Mutational analysis of a minibinder against an EthD family reductase

The target is an EthD family reductase from Pseudomonadota.

Target sequence: MTEYGRNGEVIMFVTYQGNADSRFDRTYYVERHVPMLRRLFGPLGMTSAQAFFPPVTETGTIAICECRYQDEDALKACFTSAGMPGLAADVGNFTDIMPVQVRANRV

Starting binder sequence: MEKTADEFMEEQFKKIKHPRFAKVLKEHYSKISDEDKSIVYQVYGAYERALKKGLSDKELEKVVDKIIEKFEKYIKNR

Predicted complex (target, then binder):
Amino acid sequence: MTEYGRNGEVIMFVTYQGNADSRFDRTYYVERHVPMLRRLFGPLGMTSAQAFFPPVTETGTIAICECRYQDEDALKACFTSAGMPGLAADVGNFTDIMPVQVRANRV
Amino acid sequence: MEKTADEFMEEQFKKIKHPRFAKVLKEHYSKISDEDKSIVYQVYGAYERALKKGLSDKELEKVVDKIIEKFEKYIKNR
Repeated sequence: MTEYGRNGEVIMFVTYQGNADSRFDRTYYVERHVPMLRRLFGPLGMTSAQAFFPPVTETGTIAICECRYQDEDALKACFTSAGMPGLAADVGNFTDIMPVQVRANRV
Repeated sequence: MEKTADEFMEEQFKKIKHPRFAKVLKEHYSKISDEDKSIVYQVYGAYERALKKGLSDKELEKVVDKIIEKFEKYIKNR
């Protein structure tokens, strides 16, 4: 019925909701976590991972990673891989926030 | 050959000394999509980090209670 999501690119936004006082080690995220993500998921079909730090005055999104996967099979391969538990557990090394994953389709 | 995420986590669940925490994770893990299992991995990581801090049993229990509360709220909202 739907024509989206069959063989197309899958985009996953990994978002962190917090405020200006939330513990979020930006240096660790950019220099350690995102490279780990690329290293583990790149060979499995994640085509890009890009980090963004929105401006935060009070409460809101303090970090985003836009992760693109070549297709659904690649996304599944990454999330079922042996590296996934360690990657997800690494989040505590830079923040206390539990990220929210938002899947999106290209329009 | 590396283990799958599921095989890795099955081994970790056997090592959890906290009965209620283990029950909560095992119960949700079998019902959660592969995309959403990352929440379980993060909660387990927080538990592992708490163990490494050398907390007393009482202090560890308080930390685990907070972890479970936060985890259950996330699961409920998904």

All structures and binding outcomes described here are computed predictions, and none comes from an assay.

1. The first mutant carries p.Met9Asp in helix 1 of the binder, where the methionine rests against target Pro85. The mutation is predicted to be damaging. Asp9 only grazes Pro85, and binder Ala5 loses its contact with the same ring, although helix 3 gains some contacts. A short, charged side chain is probably a poor cover for the nonpolar proline. The starting sequence remains the working design.

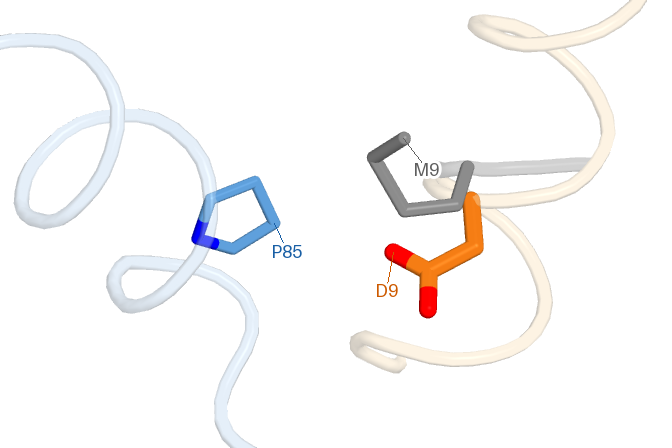
Close-up of p.Met9Asp beside target Pro85, with the old side chain in gray, the new one in orange and target residues in blue. Here and below, any dashes link polar atoms that lie close in one sampled model; the text follows the consensus of the predictions, so the two can differ.

2. In helix 3, p.Glu35Gln neutralizes a binder residue that lies against target Met12 and Phe79, forms a salt bridge with Arg103 and sits near the like-charged Glu72. The exchange is predicted to be tolerated, with no real change, and is not kept. Gln35 merely brushes target Gln101. Relief of the repulsion from Glu72 may offset the lost salt bridge and packing.

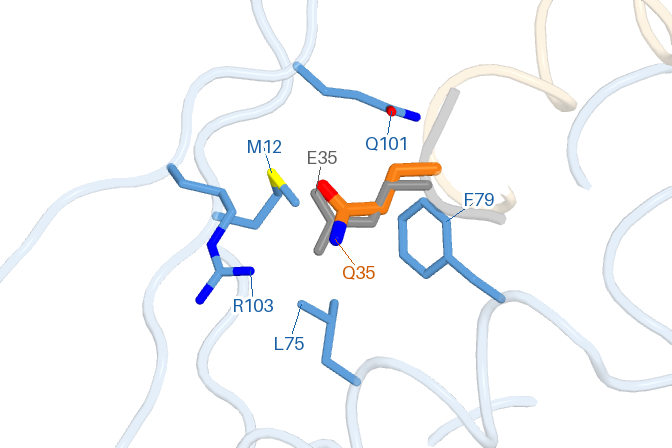
The p.Glu35Gln site with target Met12, Leu75, Phe79, Gln101 and Arg103.

3. The mutation p.Tyr41Pro replaces a helix 3 tyrosine that covers target Met84, Pro85 and Ala88. It is predicted to be advantageous, and the mutant becomes the working design. Pro41 meets the same residues, while binder Ala5 gains contact with Met84 and binder Ser38 with Phe79 and Met84. Proline usually strains a helix, but here its compact ring may let neighboring residues settle closer to the target.

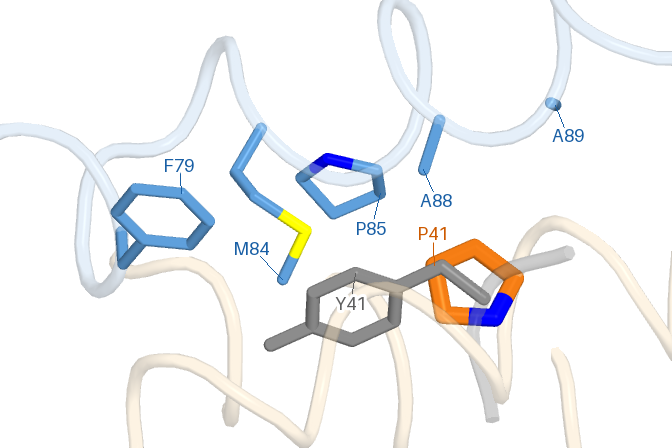
View of p.Tyr41Pro with target Phe79, Met84, Pro85, Ala88 and Ala89.

4. This mutant combines p.Pro41Ser and p.Gln42Glu. Binder Pro41 lies on target Met84, Pro85 and Ala88, and in the working design Gln42 touches target Val91 and hydrogen-bonds to the Ile97 backbone. The pair is predicted to be severely damaging and is discarded. No reliable binding arrangement emerges, so new contacts cannot be assigned. A hydroxyl and a negative charge plausibly suit this largely nonpolar surface poorly, but their effects cannot be separated.

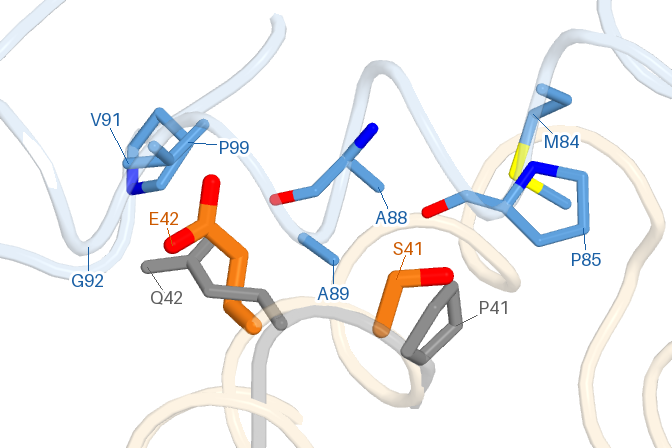
The p.Pro41Ser and p.Gln42Glu mutant laid onto the earlier design's pose, near target Met84, Pro85, Ala88, Val91 and Pro99.

5. The mutations p.Ser38Val and p.Gln42Ile lie one turn apart on helix 3. Binder Ser38 touches target Phe79 and Met84, and Gln42 has its contacts with target Val91 and the Ile97 backbone. Together they are predicted to be advantageous, and both enter the working design. Val38 keeps the serine's partners, while Ile42 trades the hydrogen bond for packing across target Ala88, Val91, Met98 and Pro99. Binder Glu35 adds a backbone hydrogen bond with target Gln101. Fuller burial of nonpolar surface is the likely reason, though neither mutation can be credited alone.

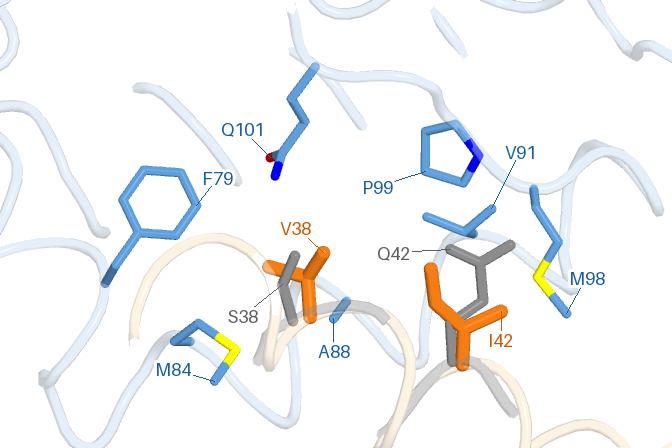
Close-up of p.Ser38Val and p.Gln42Ile among target Phe79, Met84, Ala88, Val91, Met98, Pro99 and Gln101.

6. Next, p.Ala5Val in helix 1 is paired with p.Lys70Arg in helix 4. Binder Ala5 forms backbone-to-backbone hydrogen bonds with target Thr80 and Ser81 and nestles against Thr80, Met84 and Pro85. Binder Lys70 lies along target Met98 and hydrogen-bonds to the Asp96 backbone. The combination is predicted to be highly damaging and is dropped. The mutant cannot be placed on the target with confidence. A branched valine may crowd the close backbone approach, although the arginine could also be responsible.

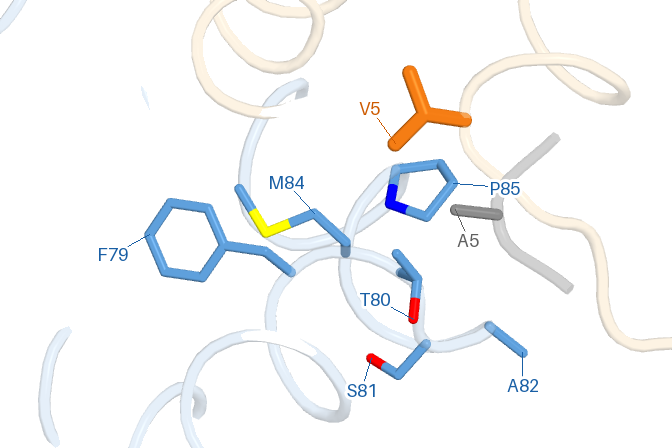
The p.Ala5Val site with target Phe79, Thr80, Ser81, Ala82, Met84 and Pro85.

7. Near the binder's N terminus, p.Lys3Glu reverses the charge of a loop residue that grazes target Ala82, and p.Ala5Lys lengthens the alanine held against target Thr80, Ser81, Met84 and Pro85. This mutant is predicted to be strongly damaging and is set aside. Glu3 remains peripheral. Lys5 keeps the packing and reaches target Phe79, but lacks the hydrogen bond to Ser81. A long, charged side chain may fit this tight site badly, though the charge reversal could contribute.

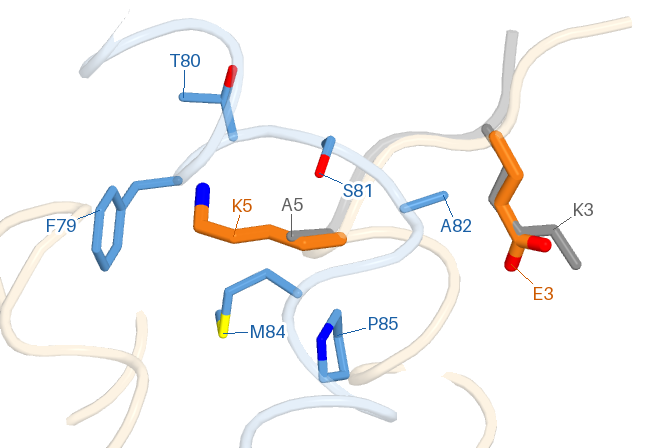
View of p.Ala5Lys and p.Lys3Glu beside the target stretch from Phe79 to Pro85.

8. At the C terminus, p.Arg78Gln alters a binder residue with only glancing contact to target Val100 and Gln101. The mutation is predicted to be tolerated, without benefit, and the working design stands. Gln78 has no persistent contact with the target, suggesting that the arginine contributes little.

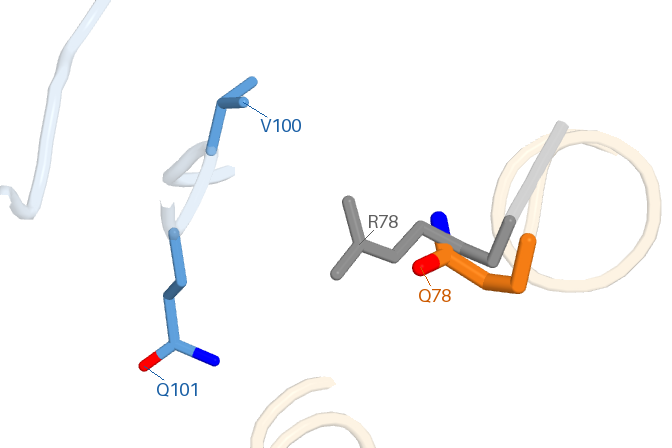
The p.Arg78Gln site near target Val100 and Gln101.

9. Here p.Pro41Tyr restores the original residue over target Met84, Pro85 and Ala88, while p.Asp65Asn changes a helix 4 residue with no steady target contact. The pair is predicted to be tolerated, leaving binding about level, and is not adopted. Tyr41 covers the same patch as the proline. Binder Lys3 and Arg49 gain hydrogen bonds to the backbones of target Ala82 and Ala89, respectively, and binder Ala5 loses Met84. With Val38 and Ile42 present, either ring appears serviceable.

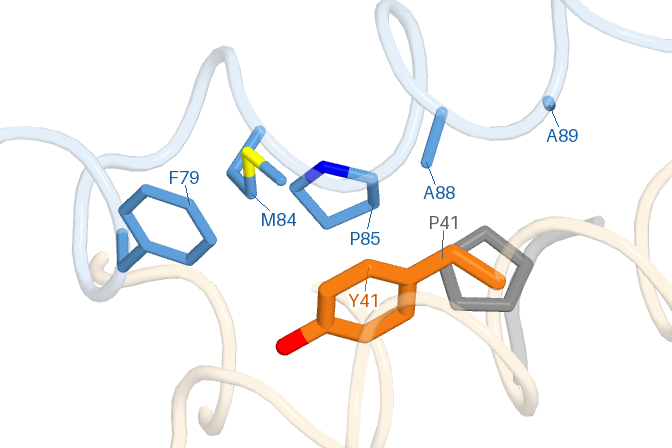
Close-up of p.Pro41Tyr with target Phe79, Met84, Pro85, Ala88 and Ala89.

10. The mutation p.Ile42Gln replaces the binder isoleucine spanning target Ala88, Val91, Met98 and Pro99, and p.Lys70Ile replaces the lysine that touches target Met98 and bonds to the Asp96 backbone. The predicted effect is severely damaging, and neither is retained. Gln42 reaches only Ala88 and Pro99. Ile70 still meets Met98, but its side chain cannot form a hydrogen bond. Thinner nonpolar packing at position 42 is a plausible cause, with an unknown share from position 70.

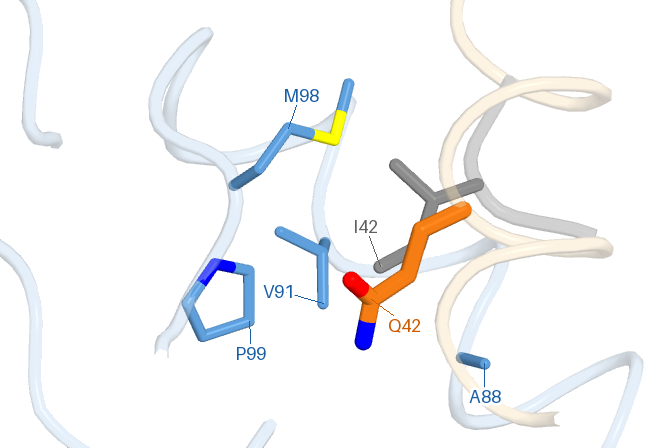
The p.Ile42Gln site with target Ala88, Val91, Met98 and Pro99.

11. In helix 3, p.Ile39Leu exchanges a binder residue resting on target Met98 for its isomer. Despite the similar chemistry, it is predicted to be damaging, so Ile39 stays. Leu39 also touches Met98, but binder Lys70 no longer does, and binder Tyr74 gains contact with target Val100. Moving the branch point may disturb how helices 3 and 4 fit around the methionine.

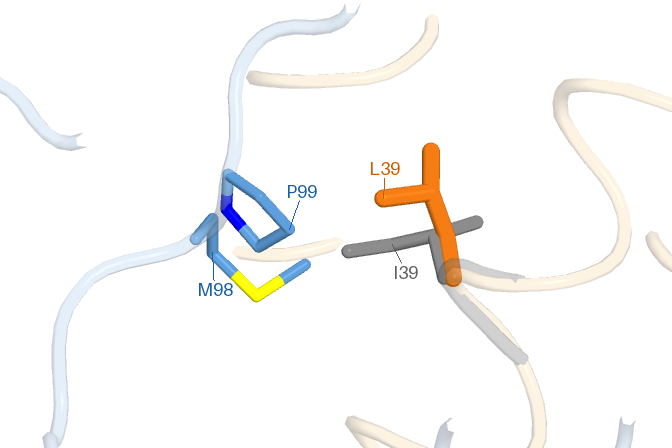
View of p.Ile39Leu beside target Met98 and Pro99.

12. This mutant joins p.Lys37Phe, at a helix 3 position that skims target Met84, to p.Ile39Leu, at the contact with target Met98. It is predicted to be highly damaging and is rejected. Phe37 now lies against Met84, and Leu39 keeps Met98. Binder Asp34 loses target Thr80, and binder Glu35 loses Met12 and its hydrogen bond with Gln101, although binder Lys3 and Arg49 gain bonds to the target backbone. Since the predicted penalty exceeds that of p.Ile39Leu alone, the phenylalanine probably adds a cost, perhaps by displacing the start of helix 3.

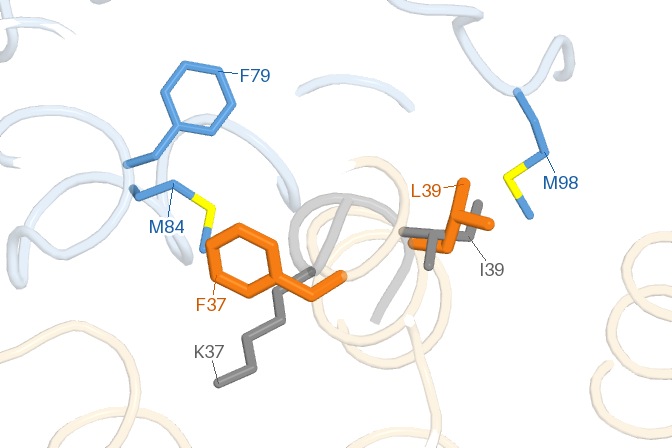
Close-up of p.Lys37Phe and p.Ile39Leu with target Phe79, Met84 and Met98.

13. The mutations p.Asp36Tyr and p.Val43Trp place aromatic rings on helix 3, where binder Asp36 and Val43 lightly touch target Gln101 and Met98, respectively. The pair is predicted to be damaging and is not carried forward. Each ring makes firmer contact with its neighbor, and binder Arg49 bonds to the target Ala89 backbone, but binder Lys70 loses both Asp96 and Met98. The added bulk may simply displace existing packing, and neither ring can be singled out.

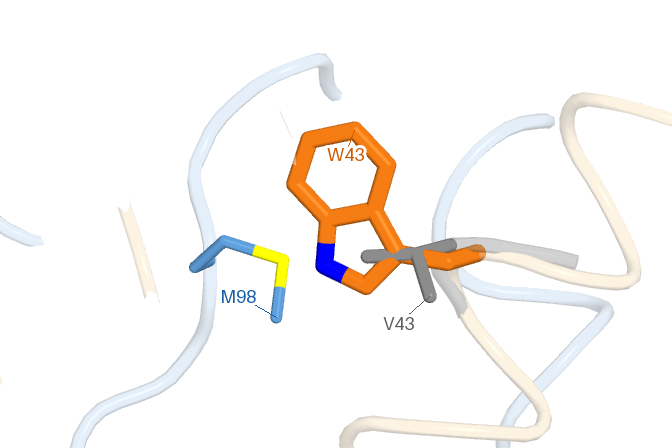
The p.Val43Trp site beside target Met98.

14. In helix 4, p.Tyr74Phe removes the hydroxyl from a binder ring at the fringe of target Met98 and Pro99. The mutation is predicted to be tolerated, with no appreciable effect, and Tyr74 is kept. Phe74 makes the same faint contacts, so the hydroxyl seems dispensable.

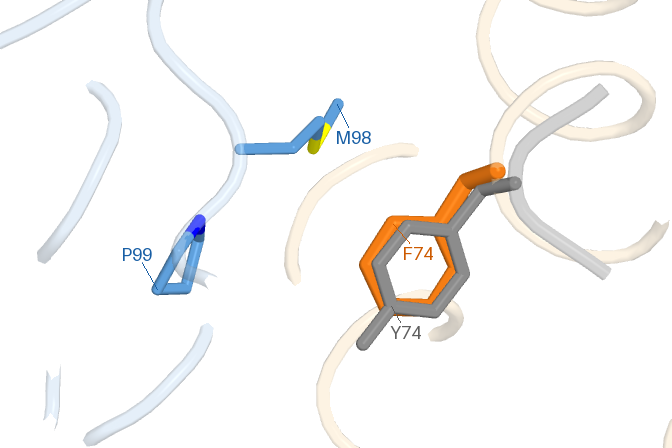
View of p.Tyr74Phe near target Met98 and Pro99.

15. This mutant pairs p.Ile32Ala, at a binder loop position with no steady target contact, with p.Pro41Tyr over target Met84, Pro85 and Ala88. It is predicted to be advantageous and becomes the working design. Ala32 stays off the target, and Tyr41 covers the same patch. Binder Arg49 gains a hydrogen bond to the target Ala89 backbone, whereas binder Ala5 loses Met84, Asp34 loses Thr80 and Lys70 loses its bond to Asp96. These contacts do not explain the gain. Because Tyr41 brings no predicted benefit in mutant 9, an indirect effect of Ala32 is possible, but it is not tested alone.

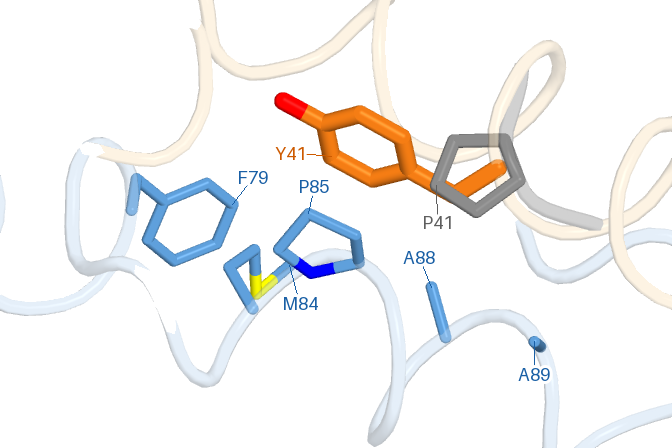
The p.Pro41Tyr site among target Phe79, Met84, Pro85, Ala88 and Ala89.

16. The mutation p.Ile42Leu reshapes the binder side chain that bridges target Ala88, Val91, Met98 and Pro99. It is predicted to be damaging, and the isoleucine is retained. Leu42 holds Val91 and Pro99 but misses Ala88 and Met98. Nonpolar character alone thus appears insufficient, and the branching of isoleucine probably matches this surface better.

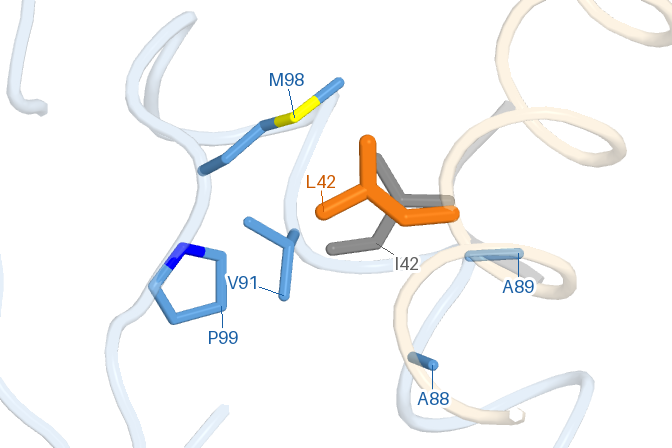
Close-up of p.Ile42Leu with target Ala88, Ala89, Val91, Met98 and Pro99.

17. The mutation p.Arg78Gln is applied to the current working design, in which the binder's terminal arginine has no lasting target contact. It is again predicted to be tolerated, with no net change, and is not kept. Gln78 also stays clear of the target. Binder Val38 gains contact with target Gln101 and binder Ala5 loses its bond to Ser81, shifts that appear to matter little overall.

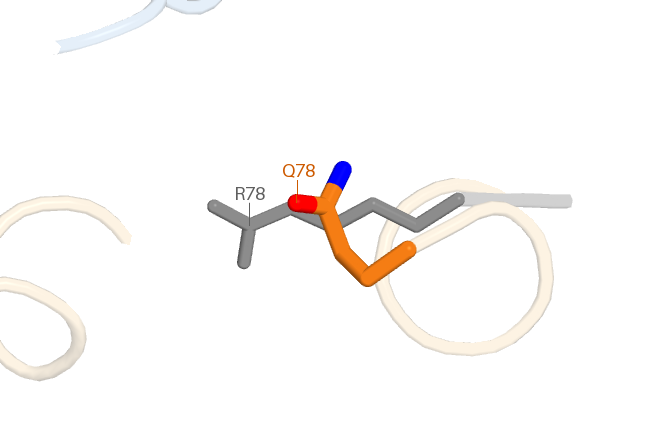
View of p.Arg78Gln, with no target residue close enough to be drawn.

The best design overall is mutant 15, which is predicted to bind far better than the starting sequence and has a confidently modelled interface. It carries p.Ile32Ala, p.Ser38Val and p.Gln42Ile, with position 41 returned to tyrosine.

Final binder sequence: MEKTADEFMEEQFKKIKHPRFAKVLKEHYSKASDEDKVIVYIVYGAYERALKKGLSDKELEKVVDKIIEKFEKYIKNR

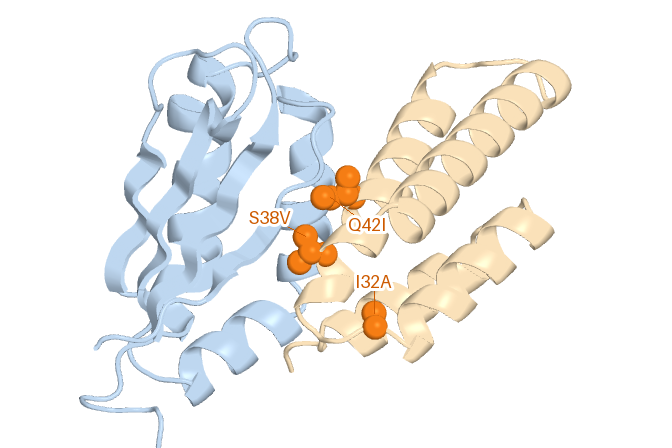
The whole final complex, with the target in pale blue, the binder in pale orange and side chains that differ from the start as orange spheres.

The predictions favor a binder whose helix 3 presents closely fitted nonpolar side chains to this target. Isoleucine is preferred to leucine both at position 42, across target Ala88, Val91, Met98 and Pro99, and at position 39, against Met98. Valine at position 38 meets target Phe79, and a tyrosine or proline ring at position 41 covers Met84, Pro85 and Ala88. On helix 1, the favored arrangement keeps a small Ala5, bonded through its backbone to target Thr80 and Ser81, with Phe8 and Met9 against Pro85.

Polar contacts border this core in the model. Binder Asp34 and Glu35 pair with target Lys76 and Arg103, respectively, and binder Arg49 bonds to the target Ala89 backbone. The charge at binder position 35, the hydroxyl at 74 and the arginine at 78 each appear dispensable.

The predictions disfavor aspartate at binder position 9 and, on the evidence of paired mutations only, larger residues at 5, serine at 41, polar residues at 42 and aromatic bulk at 36, 37 and 43. Extra contact is not enough in itself: the favored side chains fill the target's nonpolar patches without displacing their neighbors.